Researcher: The binder covers a largely helical surface of its target, a bacterial phage replisome organizer N-terminal domain-containing protein. The binder is a nanobody, numbered sequentially rather than by an antibody scheme.

The target sequence is: MKLKTTMFDDEKIKLIQSMPEADAILVIWIRLLVLAGKTNDEGLIYIQRNMPYTEEMLATLFSKPVNVVRLALMTLQQFNMIDLNEDGLIAIENWDKHQ

The starting nanobody is: QVQLVESGGGLVQAGGSLRLSCAASGSVSSSGNVGWYRQAPGKQRELVAAIKSNGKTSYADSVKGRFTLSRDNAKNTVYLQMNSLKPEDTAVYYCNVLYNGLYWGQGTQVTVSS

Modelled complex:
């Protein structure tokens, strides 16, 4: 997975930068991209098949309070950057653009 | 260019209810992703509730169980039902829509008195 040199020019990123916990949300975004790269399954994020990360697991892994992880997941979903299904499986939207 | 218009704010006593509306017009559709944000004096704007184009809703912990989003596609409007209001809910409430771009409303004041 490669970071684009224009990453912070994106309108969604600029909007996030004006919000509470902006830096934490952006770090969580990058860490989710890294996890999706490690999972190597078309932008899906899971520990193993049928075992998605919980919010608490992500909070521990990212060294962030769970309320900040919840805010980040909520924000990223609202901007169509990720999707969560009813089982908590996280998918990076438009994964091919991040490769 | 199309605007988003929030309405339904006002003064209400603690424990009361208000229903906010986010009405989109012109080429902007409320069928996109809609977020409700609030900003209290001296605080940053925070996301409190969101509804995606597929109908999935999410809520900040501080409002879960008290606030409910709904969408009326025929009226091009998203509603935020706010129940069991607390003085801490006092803020200017803004909606935005992600559709073919990001659009913001002007804000509506909600004041909850004890």
């Amino acid at each position: 997975m490669k970071l684009k040199t224009t990453m912070f020019d994106d309108e969604k990123i600029k909007l996030i930068q004006s919000m509470p916990e902006a830096d934490a949300i952006l770090v969580i975004w990058i860490r989710l991209l890294v996890l999706a790269g490690k999972t190597n399954d078309e932008g899906l994020i899971y520990i193993q098949r049928n075992m998605p990360y919980t919010e608490e697991m992500l909070a521990t892994l990212f060294s962030k309070p769970v309320n900040v992880v919840r805010l980040a997941l909520m924000t990223l979903q609202q901007f169509n950057m990720i999707d969560l299904n009813e089982d908590g499986l996280i998918a990076i939207e438009n994964w091919d653009k991040h490769q | 260019q199309v605007q988003l218009v929030e309405s339904g704010g006002g003064l209400v006593q603690a424990g009361g209810s208000l229903r906010l509306s986010c009405a989109a017009s012109g080429s902007v559709s409320s069928s996109g992703n809609v977020g409700w944000y609030r900003q209290a004096p001296g605080k940053q704007r925070e996301l409190v509730a969101a509804i995606k184009s597929n109908g999935k809703t999410s809520y900040a912990d501080s409002v879960k169980g008290r606030f409910t989003l709904s969408r009326d596609n025929a009226k091009n409007t998203v509603y935020l039902q706010m129940n069991s209001l607390k003085p801490e809910d006092t803020a200017v409430y803004y909606c935005n829509v992600l559709y073919n771009g990001l659009y913001w409303g002007q804000g509506t004041q909600v004041t909850v008195s004890s």

Modeller: All structures and binding outcomes here are computer predictions, not measurements. Binder residues N33, Y37, A50 and N96 gather around the target's Q78. The binder's CDR2 loop lies against target M74, Q77 and D83, while CDR3 reaches target L15 and F79. Each mutant is built on and compared with the template, the best design so far.

Researcher: Take N33H+K52L+K56L+L98W. In the binder, N33 hydrogen-bonds to target N80 and the Q78 backbone, K52 forms a salt bridge with D83, K56 hydrogen-bonds to Q77 and the L84 backbone, and L98 rests on F79. Would this mutant be predicted to bind less well than the template?

Modeller: Yes, far less well, and no reliable pose emerges. Leucines cannot reproduce the lysines' polar bonds, which may contribute, but no single mutation can be blamed.

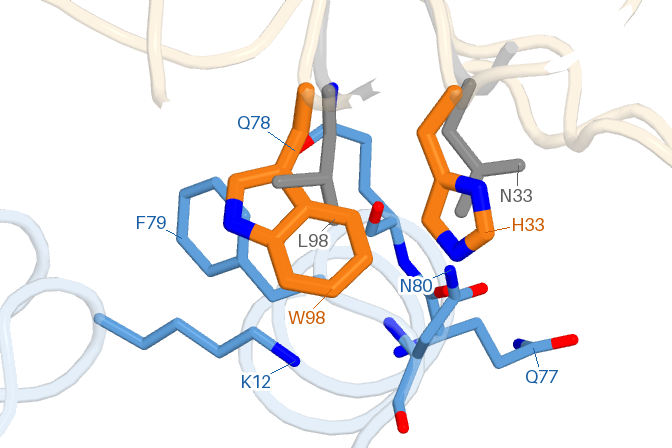
L98W and N33H laid onto the template's pose near target Q78, F79 and N80, with old side chains gray, new ones orange and target residues blue. These views use one predicted model apiece and draw its polar contacts as dashes; some don't hold up in repeat predictions, and the text doesn't count them.

Researcher: Binder G35, in CDR1, only grazes target Q78. Is G35L a predicted help, a hindrance, or neither?

Modeller: A hindrance. The nanobody adopts a different pose, with the leucine against target L71. The original arrangement probably lacks room for it.

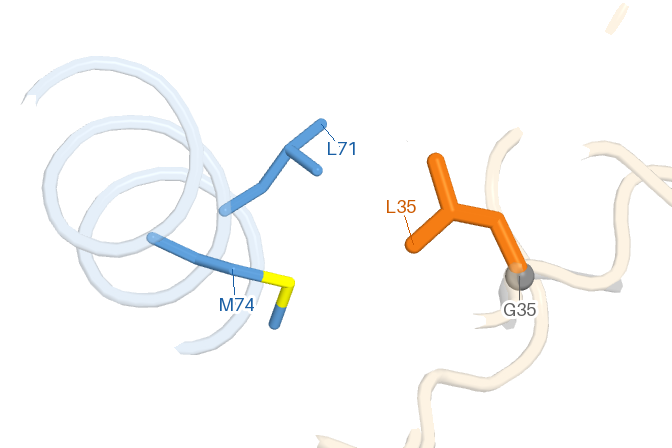
G35L near target L71 and M74, with the old binder laid onto the new pose.

Researcher: G35Y puts an aromatic ring on that same glycine beside target Q78. Classify its predicted effect as affinity-enhancing, affinity-reducing or neutral.

Modeller: Strongly affinity-reducing, with no dependable pose. Together with the leucine, this suggests that the target sits too close for a bulky side chain.

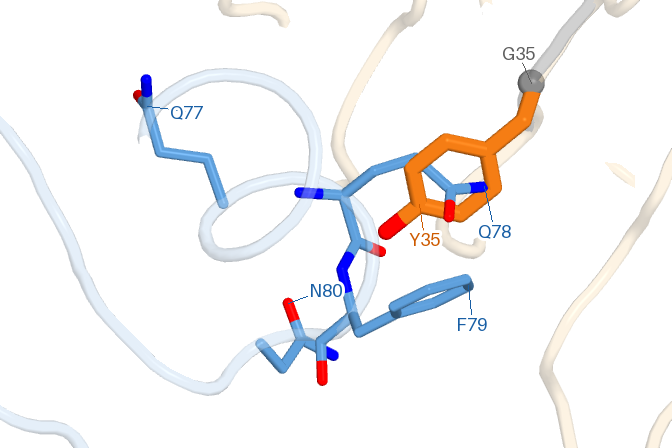
G35Y laid onto the template's pose near target Q77, Q78, F79 and N80.

Researcher: N33K replaces the CDR1 asparagine that bonds to target N80 and the Q78 backbone. Should we expect weaker binding?

Modeller: Yes, far weaker, and the placement becomes uncertain. A long, charged lysine is probably a poor substitute for a short amide making close hydrogen bonds.

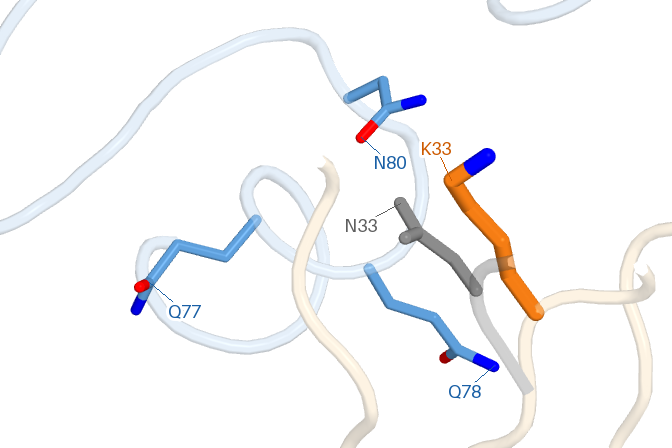
N33K beside target Q77, Q78 and N80.

Researcher: What is the predicted verdict on N33T, a small polar replacement for that same partner of target Q78 and N80?

Modeller: A hindrance, though less severe than lysine, again without a trustworthy pose. Threonine can hydrogen-bond, but in this template it may not reach the asparagine's partners.

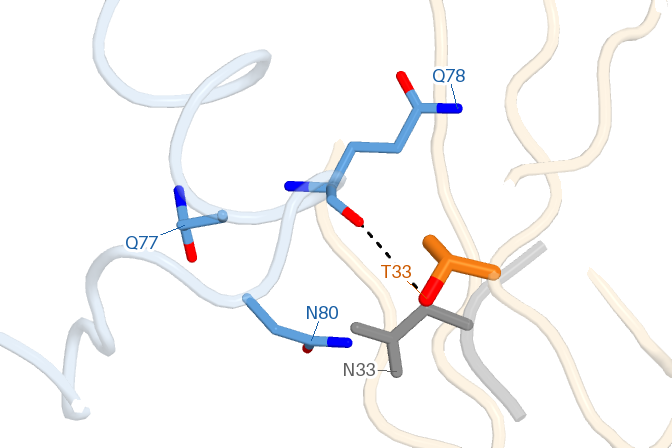
N33T beside target Q77, Q78 and N80.

Researcher: How do the predictions classify N33L+K56S+S58Y+L98S? Binder N33 bonds to target Q78 and N80, K56 bonds to Q77 and L84, S58 touches M74, and L98 touches F79.

Modeller: Strongly affinity-reducing. There is no credible pose to inspect. Leucine at 33 has no side-chain hydrogen bonds to offer, but the accompanying mutations could matter as much.

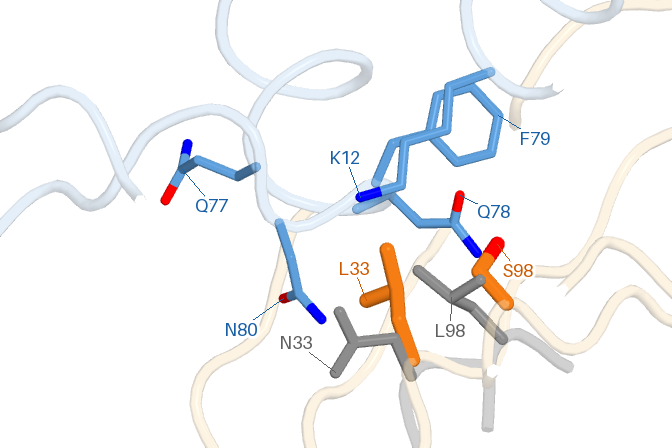
N33L and L98S laid onto the template's pose near target Q78, F79 and N80.

Researcher: K52T removes the CDR2 lysine paired with target D83. Would the modelled binding be weaker?

Modeller: No, about the same. The threonine leans on target Q77, while binder N33 trades its bond to N80 for one to the Q77 backbone. Either the salt bridge contributes little or these contacts compensate. The template stays.

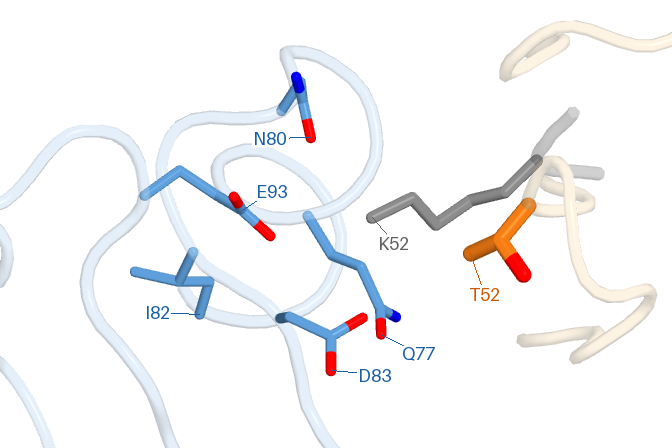
K52T among target Q77, N80, I82 and D83.

Researcher: Consider V34I+G35K+N96T+L98I. Binder V34 and G35 brush target Q78, N96 hydrogen-bonds to it, and L98 lies on F79. Help, hindrance or neither in the predictions?

Modeller: A hindrance, with the pose unresolved. Crowding at 35 would fit the earlier mutants, though losing the N96 amide is another possible cause.

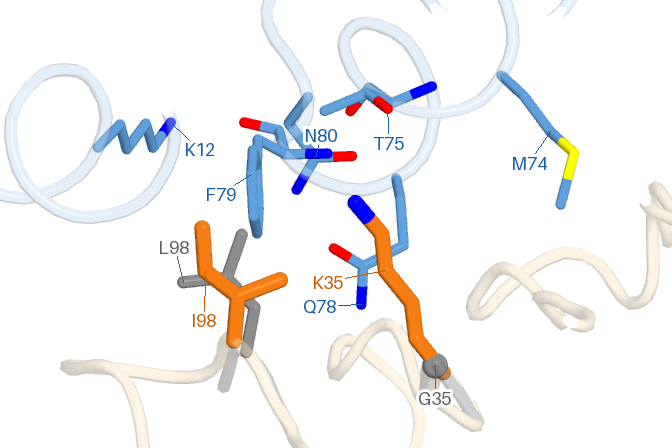
L98I and G35K laid onto the template's pose near target M74, T75, Q78 and F79.

Researcher: In K52P+S58G+N96S+L102G, the original binder residues contact target D83, M74, Q78 and L15, respectively. Which class is predicted?

Modeller: Affinity-reducing, by a wide margin, and no convincing pose appears. Smaller side chains may strip away contact across the interface, and proline may distort CDR2.

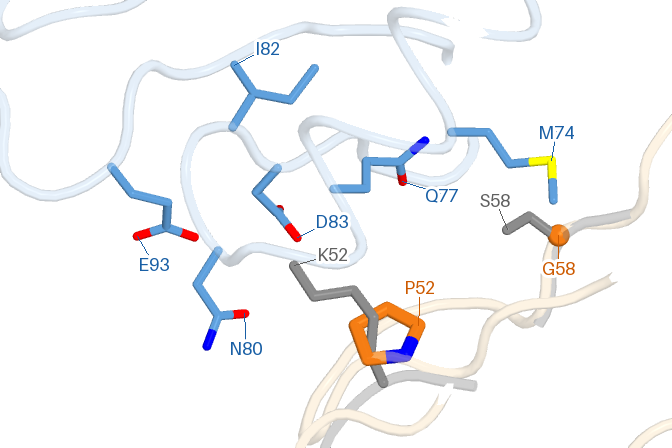
K52P and S58G laid onto the template's pose near target M74, Q77 and D83.

Researcher: Binder N54, in CDR2, has no consistent target contact. Would N54L be expected to bind less well?

Modeller: Yes, less well, and the pose is uncertain. The contacts do not explain this. Asparagine often suits tight turns, so loop shape may be involved.

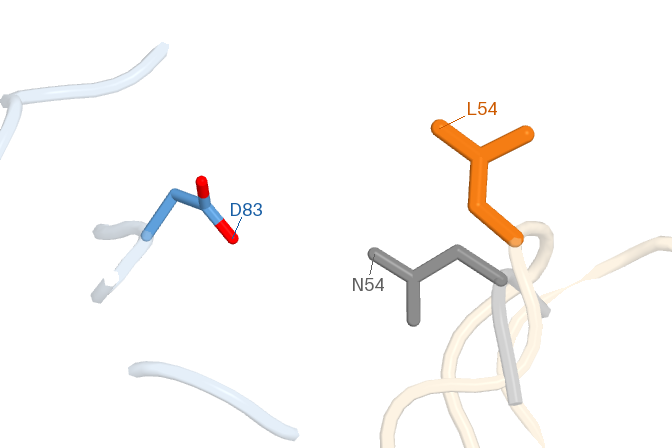
N54L with target D83.

Researcher: Binder S58, also in CDR2, sits against target M74. What is the computed verdict on S58L?

Modeller: A help, so this becomes the template. Leucine keeps the contact with target M74 and extends to Q77. Its larger nonpolar surface probably covers the methionine and the glutamine's carbon chain better than serine does.

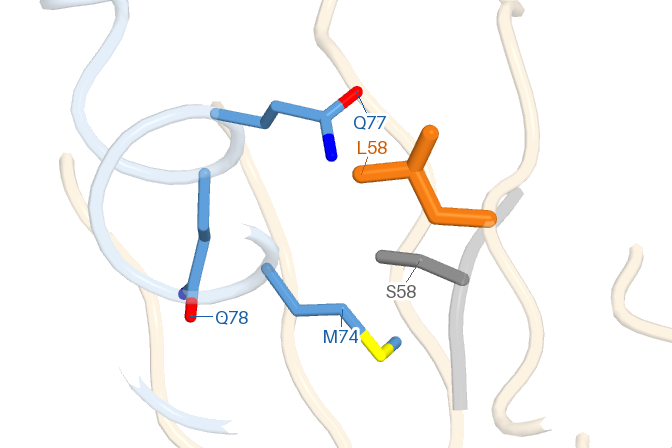
S58L beside target M74, Q77 and Q78.

Researcher: Classify the predicted effect of N33K+V34L+G35Y+L58T. Binder N33 now nestles against target Q78 while bonding to its backbone and to N80. V34 and G35 skim Q78, and L58 covers M74 and Q77.

Modeller: Strongly affinity-reducing, with no settled pose. N33K and G35Y each fare badly alone in the starting design, so they are plausible causes. The other mutations cannot be judged separately.

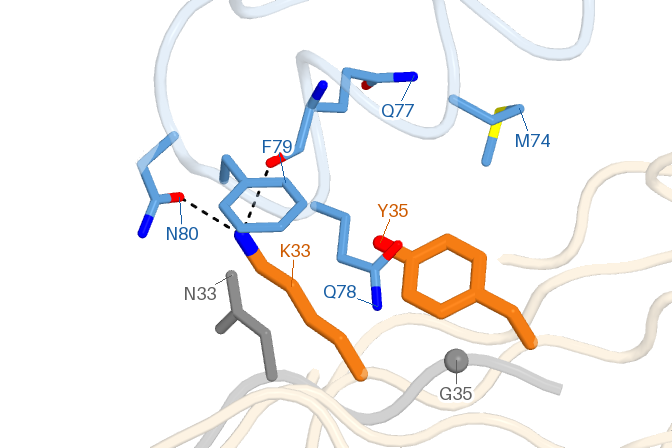
N33K and G35Y near target M74, Q77, Q78, F79 and N80.

Researcher: Now S29N+N33T+K52R+G101E. Binder S29 and G101 have no lasting target contacts. N33 holds target Q78 and N80, while in this template K52 touches Q77 and hydrogen-bonds to N80. Is it predicted to bind less well?

Modeller: No, better, and all of these mutations enter the template. R52 keeps the lysine's contacts, touches target Q78, hydrogen-bonds to the Q77 and I82 backbones, and forms a salt bridge with D83. T33 hydrogen-bonds to Q78 and presses against it and F79. N29 and E101 make no steady contact.

Elsewhere, binder Y37 gains target L71 and T75, and Q44 gains N67. Binder K56, D61 and L98 lose their contacts with target L84, R70 and F79, respectively.

Arginine's broad, charged tip suits this cluster of oxygen atoms. By holding N80, it may make threonine acceptable at 33, even though N33T alone is unfavorable in the starting design. That is an inference, since no mutant isolates K52R.

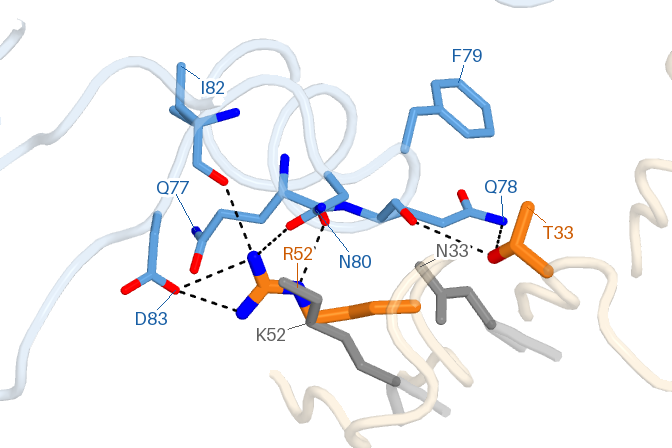
K52R and N33T among target Q77, Q78, F79, N80, I82 and D83.

Researcher: For G35L+N54L+L98I+L102H, binder G35 just reaches target Q78, N54 now lies against N80 and hydrogen-bonds to it, and L98 and L102 both touch L15. Is it a predicted help or hindrance, or neither?

Modeller: A large hindrance, in a different pose. I98 meets target M19, Q78 and F79, and H102 contacts L15, S18 and M19. However, L54 loses N80 and L35 only grazes L71. G35L and N54L are each unfavorable alone, and the new CDR3 contacts apparently cannot make up the loss.

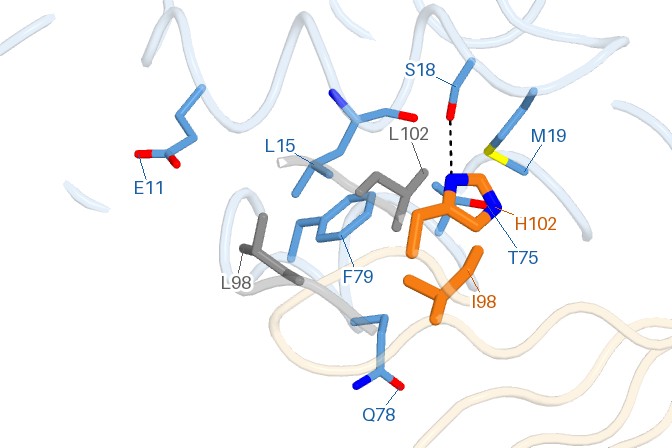
L102H and L98I near target L15, S18, M19, Q78 and F79.

Researcher: L98A shortens the CDR3 leucine that touches target L15. How is its affinity classified in the predictions?

Modeller: Affinity-enhancing, so it becomes the template. Alanine still touches target L15. Binder L102 gains contact with S18 and M19, and W104 hydrogen-bonds to the S18 backbone. In exchange, binder T33 leaves F79, R45 loses a salt bridge with E21, and S53 loses a backbone bond with Q78. Less bulk may let the neighboring residues settle against the helix.

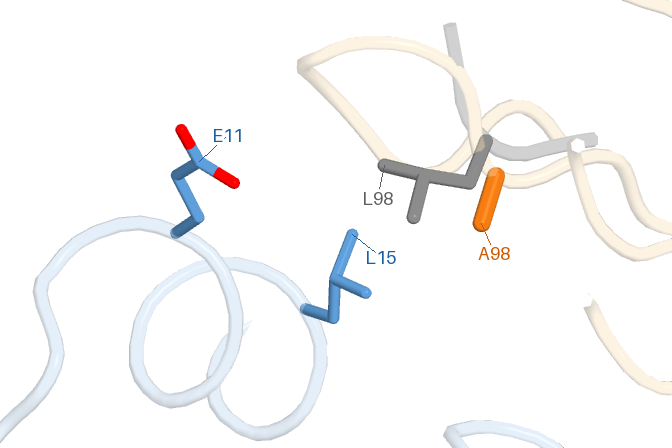
L98A beside target E11 and L15.

Researcher: Take T33Q+V34L+R52S+Y59R. Binder T33 sits against target Q78 and hydrogen-bonds to it, while R52 bonds to Q77, N80, I82 and D83. V34 and Y59 lightly touch Q78 and M74, respectively. Would predicted binding be weaker?

Modeller: Yes, far weaker, and the pose shifts. Q33 contacts target M74, T75 and Q78, and the backbone of R59 bonds to N67, but S52 only brushes M74 and L34 has no steady partner. Binder L58 gains R70, while Y37 loses M19, T75 and Q78. Losing the arginine's network and the tyrosine's contacts plausibly outweighs the gains, though the mutations' effects cannot be separated.

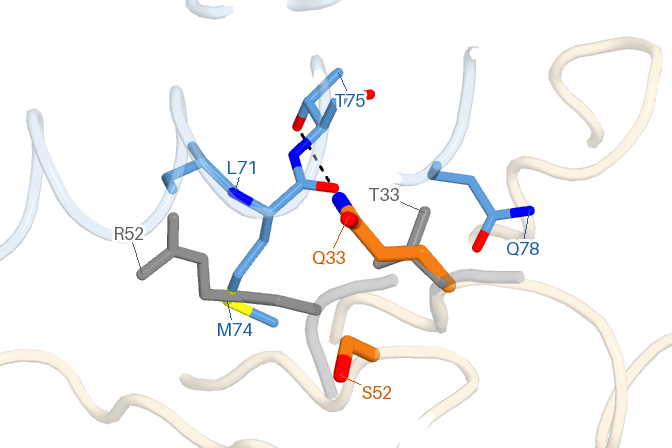
R52S and T33Q near target L71, M74, T75 and Q78, with the old binder laid onto the new pose.

Researcher: Which design comes out best overall?

Modeller: The one carrying S29N+N33T+K52R+S58L+L98A+G101E. It is predicted to bind far better than the start, with a confidently modelled interface.

Its sequence is: QVQLVESGGGLVQAGGSLRLSCAASGSVNSSGTVGWYRQAPGKQRELVAAIRSNGKTLYADSVKGRFTLSRDNAKNTVYLQMNSLKPEDTAVYYCNVAYNELYWGQGTQVTVSS

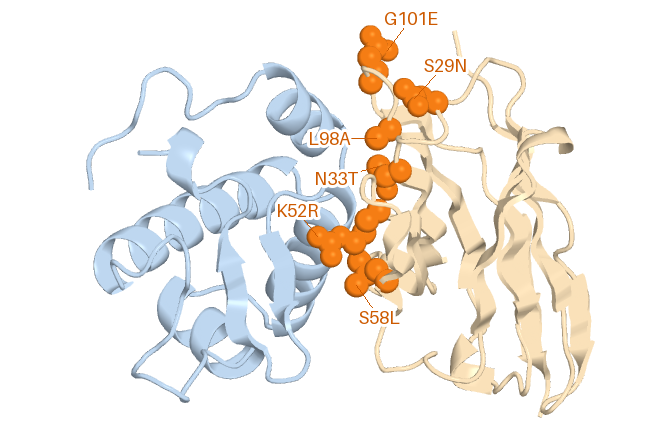
The whole final complex, with the target pale blue, the binder pale orange and the side chains that differ from the start as orange spheres.

Researcher: What does this target want from a binder?

Modeller: The predictions favor a close, partly polar fit around target Q78, with hydrogen bonds from binder T33, Y37 and N96 and nonpolar contact from L47 and A50. Framework Y37 also reaches target M19, L71 and T75. They favor leucine at binder 58, over target M74 and Q77. Arginine at 52 suits the polar patch of target Q77, N80, I82 and D83, although its benefit, like that of threonine at 33, appears only in combination. Near target L15, S18 and M19, they favor a small alanine at 98 alongside hydrophobic L102 and W104.

They disfavor bulk in place of binder G35, lysine at 33 and leucine at 54, as well as N33T on its own in the starting design. New contacts count for little in these predictions when they come with a displaced pose.